Substitutions in a minibinder against antibiotic biosynthesis monooxygenase

The target was antibiotic biosynthesis monooxygenase from Hyphomicrobiales.

Target sequence: MTQTPTKITAILTAHLGKAAELRTLLVGMAPLCRAEPGNLRWDVWRDRTHGERYVLDELYKDAAAVEAHRMTSHYQSYLAKIPELAERTAWILEAVEVV

Starting binder: QLLAARNGELVSLSREEMEALIRKFLRGLKQQLGDYEQAQQSEKFYVGVFKVWLKERGINLSPEQMEEIERILRRGVRRLQREARARRRARQQQ

All structures and binding effects described here were computed, not measured.

The first candidate changed F to L at position 45 and R to H at position 57, in the binder's third helix. F45 had rested against target R70, Y75 and L79, and R57 had formed a salt bridge with target E84. Relative to the starting binder, the pair strengthened the predicted association, and the candidate became the template, the best design so far. L45 met target Y75 and Q76, and H57 hydrogen-bonded to E84. Leucine may have fitted the target helix better, although the pairing obscured each contribution.

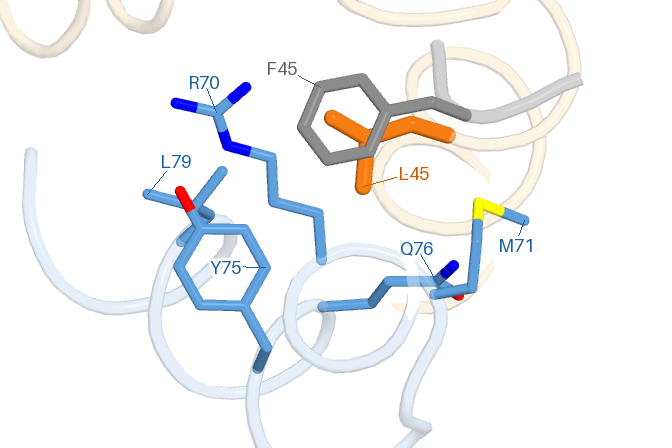
F to L at position 45 near target R70, Y75 and L79, with the old side chain gray, the new one orange and target residues blue. Dashes in these pictures mark polar contacts in a single prediction; only those that persist from model to model count as bonds in the text.

The second candidate changed Q to F at position 32, in the first helix. Q32 had touched target I82, P83 and R88 and hydrogen-bonded to the A86 and R88 backbone. The variant was predicted to bind far more weakly than the template. No reliable pose emerged, so the cause remained unclear.

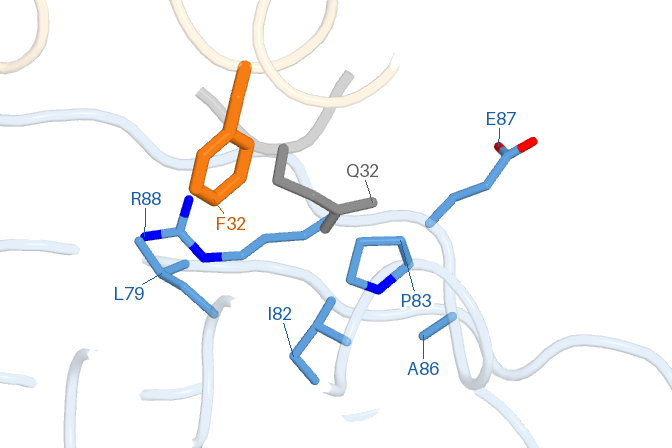
Q to F at position 32, overlaid on the template's pose near target I82, P83 and R88.

The third candidate changed L to F at position 45, where leucine had met target Y75 and Q76. This reversal seemed unfavorable to predicted binding. Its placement was uncertain, but the isolated substitution supported a preference for leucine over the larger, rigid ring.

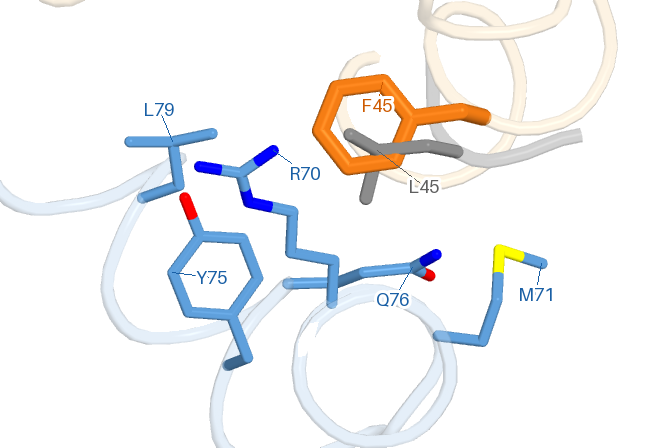
L to F at position 45 near target Y75, Q76 and L79.

The fourth candidate changed V to Q at position 49 and H to N at position 57. V49, in the third helix, had contacted target Q76, L79 and A80, while H57 had bonded to target E84. The binder's predicted grip was greatly loosened. The complex could not be modelled confidently; a polar amide may have suited the largely nonpolar patch poorly, though either substitution could have been responsible.

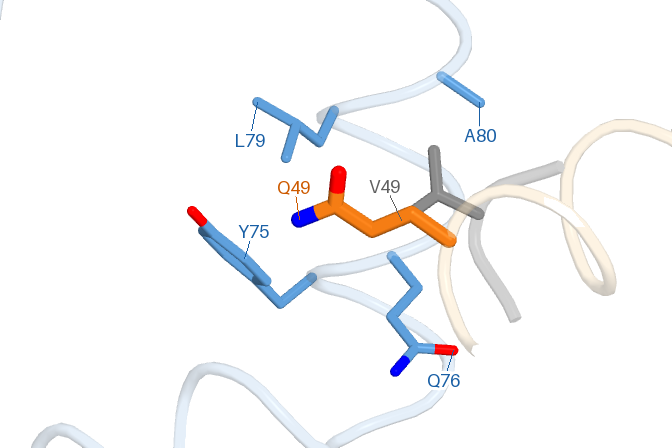
V to Q at position 49 near target Q76, L79 and A80.

The fifth candidate changed V to A at position 52 and E to N at position 56, further along that helix. V52 had lain against target S77 and A80, and E56 against target K81. Together they strengthened the predicted association, and both were carried forward. A52 only grazed the target, N56 still met K81, and binder L45 gained target R70 and M71. Smaller side chains perhaps let the helix settle more closely.

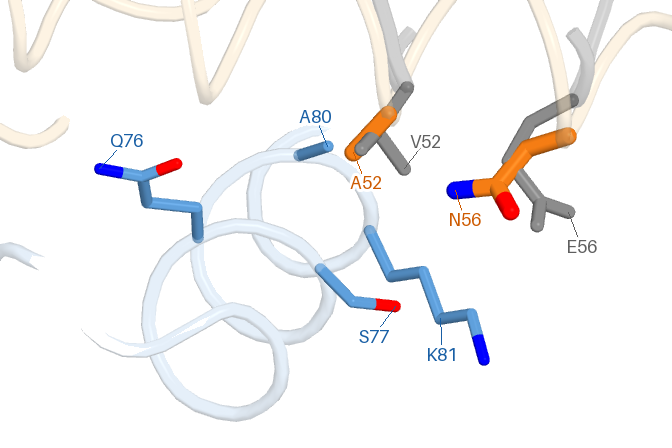
V to A at position 52 and E to N at position 56 near target S77, A80 and K81.

The sixth candidate changed L to F at position 45 and V to L at position 49. L45 had spanned target R70, M71, Y75 and Q76, and V49 had covered Q76, L79 and A80. This variant was a much weaker predicted binder than the template. F45 retained only M71 and Y75, whereas L49 kept valine's partners. Added bulk on successive turns may have disturbed the fit.

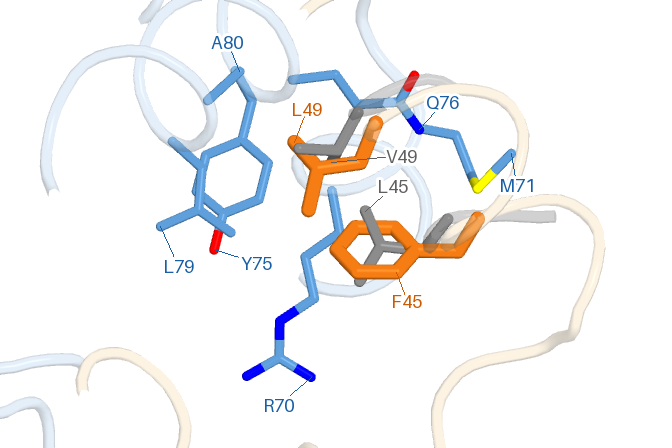
L to F at position 45 and V to L at position 49 near target M71, Y75, L79 and A80.

The seventh candidate changed Q to V at position 32, which had bonded to the target's A86 and R88 backbone, and V to M at position 49, which had met target Q76, L79 and A80. The combination appeared strongly unfavorable to computed binding. Without a dependable pose, neither substitution could be singled out.

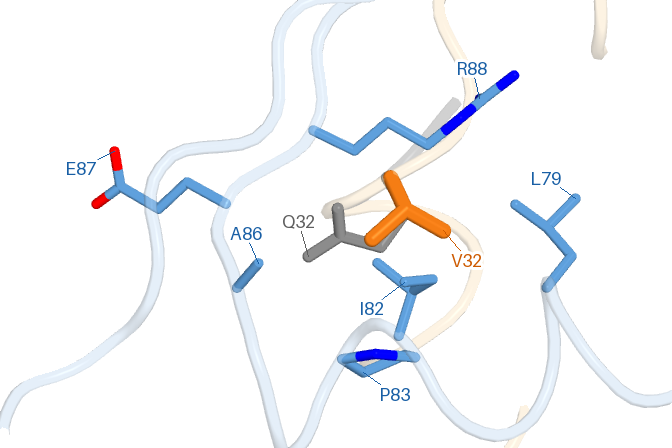
Q to V at position 32 near target I82, P83 and R88.

The eighth candidate changed Q to F at position 32, now with A52 and N56 present. Q32 had still contacted target I82, P83, A86 and R88. The predicted grip was loosened considerably. Again, no trustworthy structure was available to explain the result.

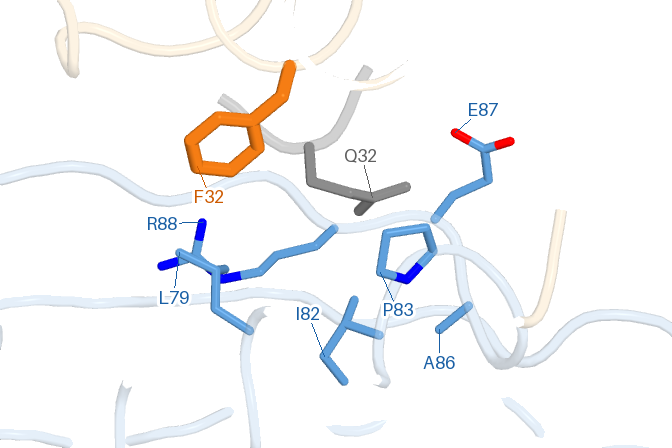
Q to F at position 32, superimposed on the template's pose near target I82, A86 and R88.

The ninth candidate changed Q to M at position 41, a loop residue that had leaned on target R70. Relative to the template, this strengthened the predicted association, and it was retained. M41 contacted target L79 instead, suggesting that its flexible, nonpolar chain had found a compatible hydrophobic partner.

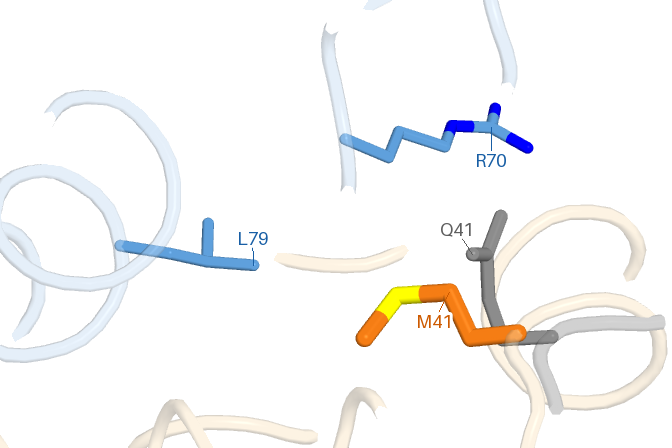
Q to M at position 41 near target R70 and L79.

The tenth candidate changed E to A at position 37, in the second helix, where glutamate had formed a salt bridge with target R88. The variant was expected to bind much more weakly than the template. It had no convincing pose, possibly because alanine offered neither the charge nor the reach to engage R88.

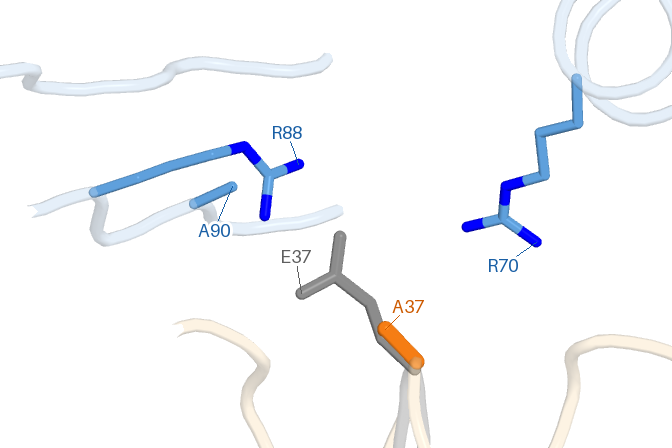
E to A at position 37, overlaid on the template's pose near target R70, R88 and A90.

The eleventh candidate changed L to W at position 29, a first-helix residue resting on target L79. This seemed unfavorable to modelled binding. W29 kept L79 and added target P83, but binder Q32 lost target I82 and a backbone hydrogen bond to R88, and binder L33 lost L79. The large indole probably displaced its neighbours.

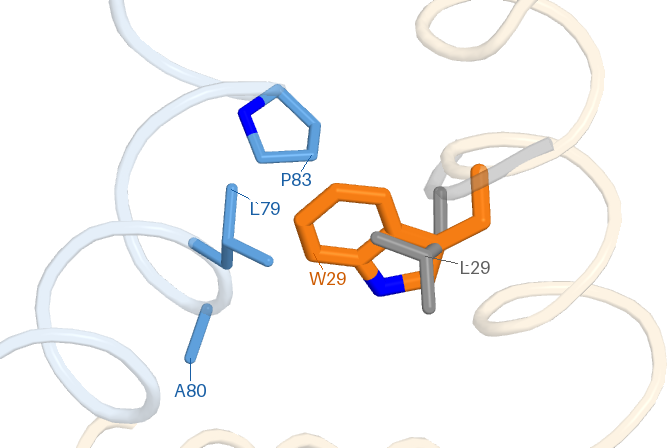
L to W at position 29 near target L79, A80 and P83.

The twelfth candidate changed L to I at position 33 and V to N at position 49. L33, in a loop, had touched target L79, as had V49, which also met Q76 and A80. The computed grip slackened greatly. The pose was unresolved, but altered shape or added polarity beside L79 could have been costly.

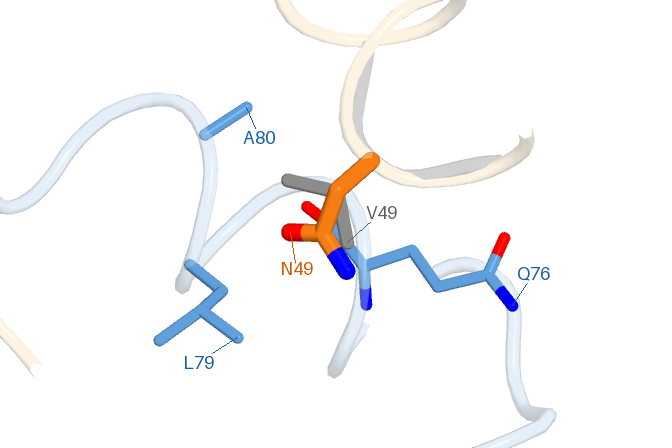
V to N at position 49, superimposed on the template's pose near target Q76, L79 and A80.

The thirteenth candidate changed Q to N at position 32 and E to L at position 37. Q32 had engaged target I82, P83 and A86 through R88, and E37 had paired with R88. The substitutions weakened the predicted association. N32 kept P83 and its hydrogen bonds to R88 but lost the other partners, while L37 merely brushed target R70, R88 and I92. Shorter reach and the missing salt bridge may both have mattered.

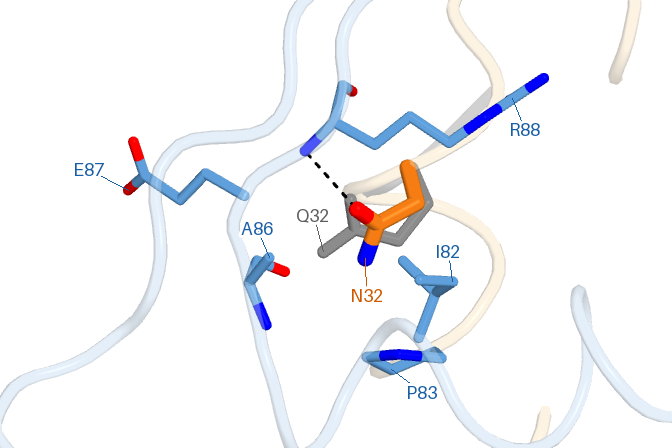
Q to N at position 32 near target I82, P83, A86 and R88.

The fourteenth candidate changed G to Y at position 28 and L to I at position 29, which had respectively skimmed target P83 and rested on target L79. The variant was a weaker predicted binder than the template. Y28 met target A80, P83 and E84 and hydrogen-bonded to the A80 backbone, while I29 kept L79. However, binder Q32 lost packing with R88, W53 lost A80, and H57 lost its bond to E84. Tyrosine may have gained its contacts at their expense.

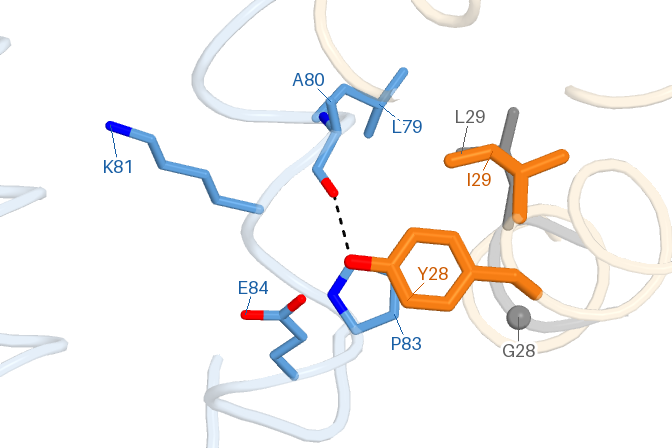
G to Y at position 28 and L to I at position 29 near target L79, A80, P83 and E84.

The fifteenth candidate changed W to L at position 53, a third-helix residue lying against target A80. This seemed essentially inconsequential for predicted binding, and the template stood. L53 scarcely reached A80, binder M41 shifted from target L79 to R70, and binder L45 lost target Q76. The indole's contact was apparently dispensable.

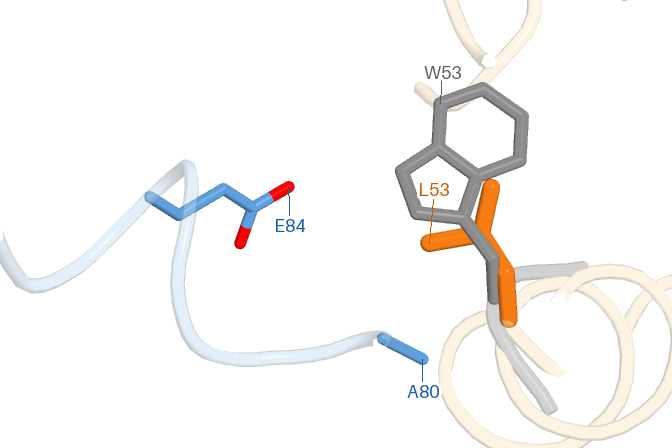
W to L at position 53 near target A80 and E84.

The sixteenth candidate changed Q to F at position 32, with M41 now present. Q32 had met target I82, P83 and A86 through R88. The predicted grip was tightened, and this candidate became the template. F32 nestled among target L12, L79, I82, P83, A86 and R88; binder W53 gained a hydrogen bond to target E84, while binder L33 lost L79. Nonpolar packing apparently compensated for glutamine's hydrogen bonds. Only M41 distinguished this candidate from the eighth, suggesting a dependence on context that the contacts did not explain.

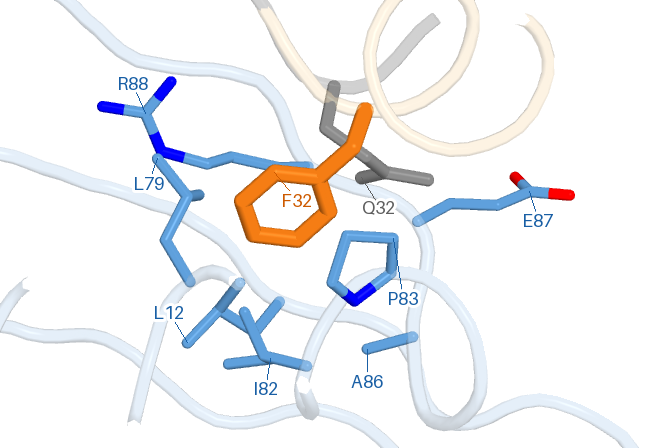
Q to F at position 32 near target L12, L79, I82, P83 and R88.

The seventeenth candidate changed F to I at position 32, where the ring had occupied that same patch, and N to D at position 56, which had touched target K81. Relative to the template, they strengthened the predicted association, and both were kept. I32 contacted target I82, P83 and R88, with a backbone hydrogen bond to R88, and D56 formed a salt bridge with K81, although binder W53 lost its bond to E84. Either the charge pair or the more compact hydrophobe could have supplied the gain.

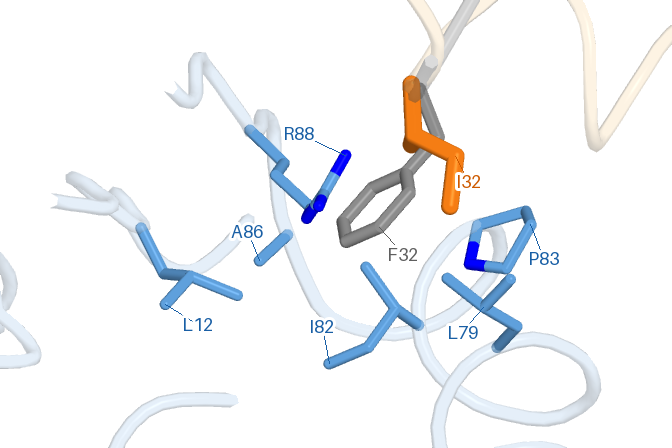
F to I at position 32 near target I82, P83 and R88.

The eighteenth candidate changed H to K at position 57, where histidine had hydrogen-bonded to target E84. The variant differed little from the template in predicted binding and was not adopted. K57 made a salt bridge with E84, so either polar interaction appeared adequate.

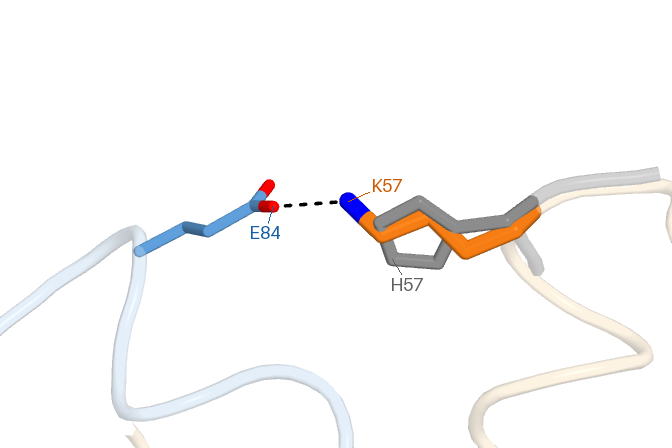
H to K at position 57 near target E84.

The nineteenth candidate changed L to V at position 29, which had rested on target L79, and Y to K at position 36, a second-helix residue only just reaching target I92. The pair seemed highly unfavorable to predicted binding. V29 left L79 and only grazed target P83, and K36 made no persistent contact. Binder I32 gained L79, but D56 lost its salt bridge to target K81. Valine was perhaps too short, although lysine may have contributed.

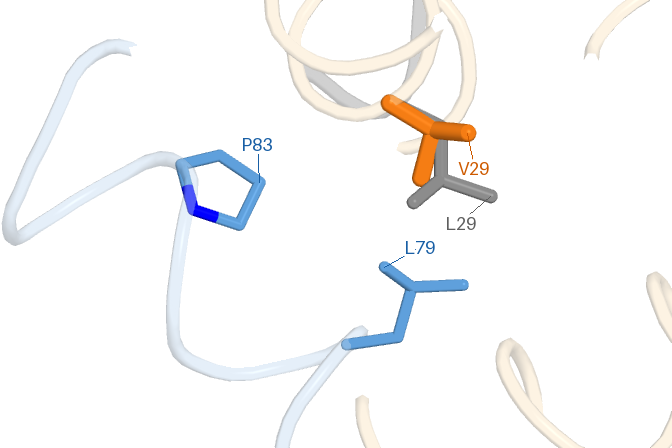
L to V at position 29 near target L79 and P83.

The best design overall was the seventeenth candidate, carrying I32, M41, L45, A52, D56 and H57. It had a confidently modelled interface and was predicted to bind far better than the starting binder.

Final binder: QLLAARNGELVSLSREEMEALIRKFLRGLKQILGDYEQAQMSEKLYVGVFKAWLKDHGINLSPEQMEEIERILRRGVRRLQREARARRRARQQQ

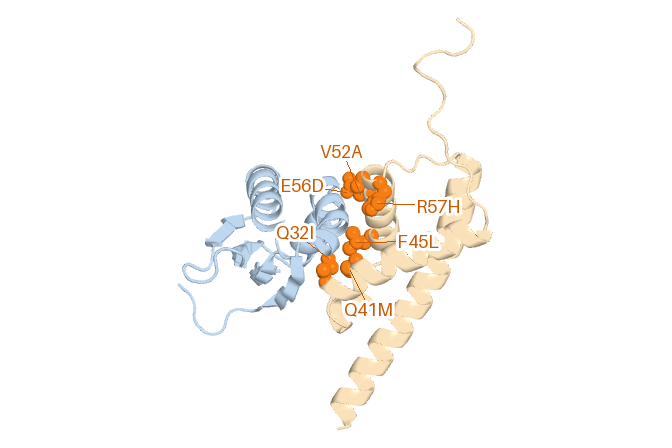
The final complex, with the target pale blue, the binder pale orange and side chains differing from the start as orange spheres.

The predictions favored moderately sized nonpolar side chains along the target's helical surface: binder L29, M41 and V49 around target L79, and L45 against R70, M71, Y75 and Q76, with K44 also meeting M71. Position 32 accepted isoleucine or phenylalanine beside target I82, P83 and R88, though only in templates containing M41. Polar partners completed the interface, with glutamate at 37 for target R88, aspartate at 56 for K81, and histidine or lysine at 57 for E84. Alanine sufficed at 52, and position 53 tolerated leucine.

The predictions argued against tryptophan at 29, phenylalanine at 45 and removing the acid at 37. Every candidate that replaced V49 also fared far worse, although each carried another substitution. Added bulk appeared unhelpful when its new contacts came at the cost of established ones.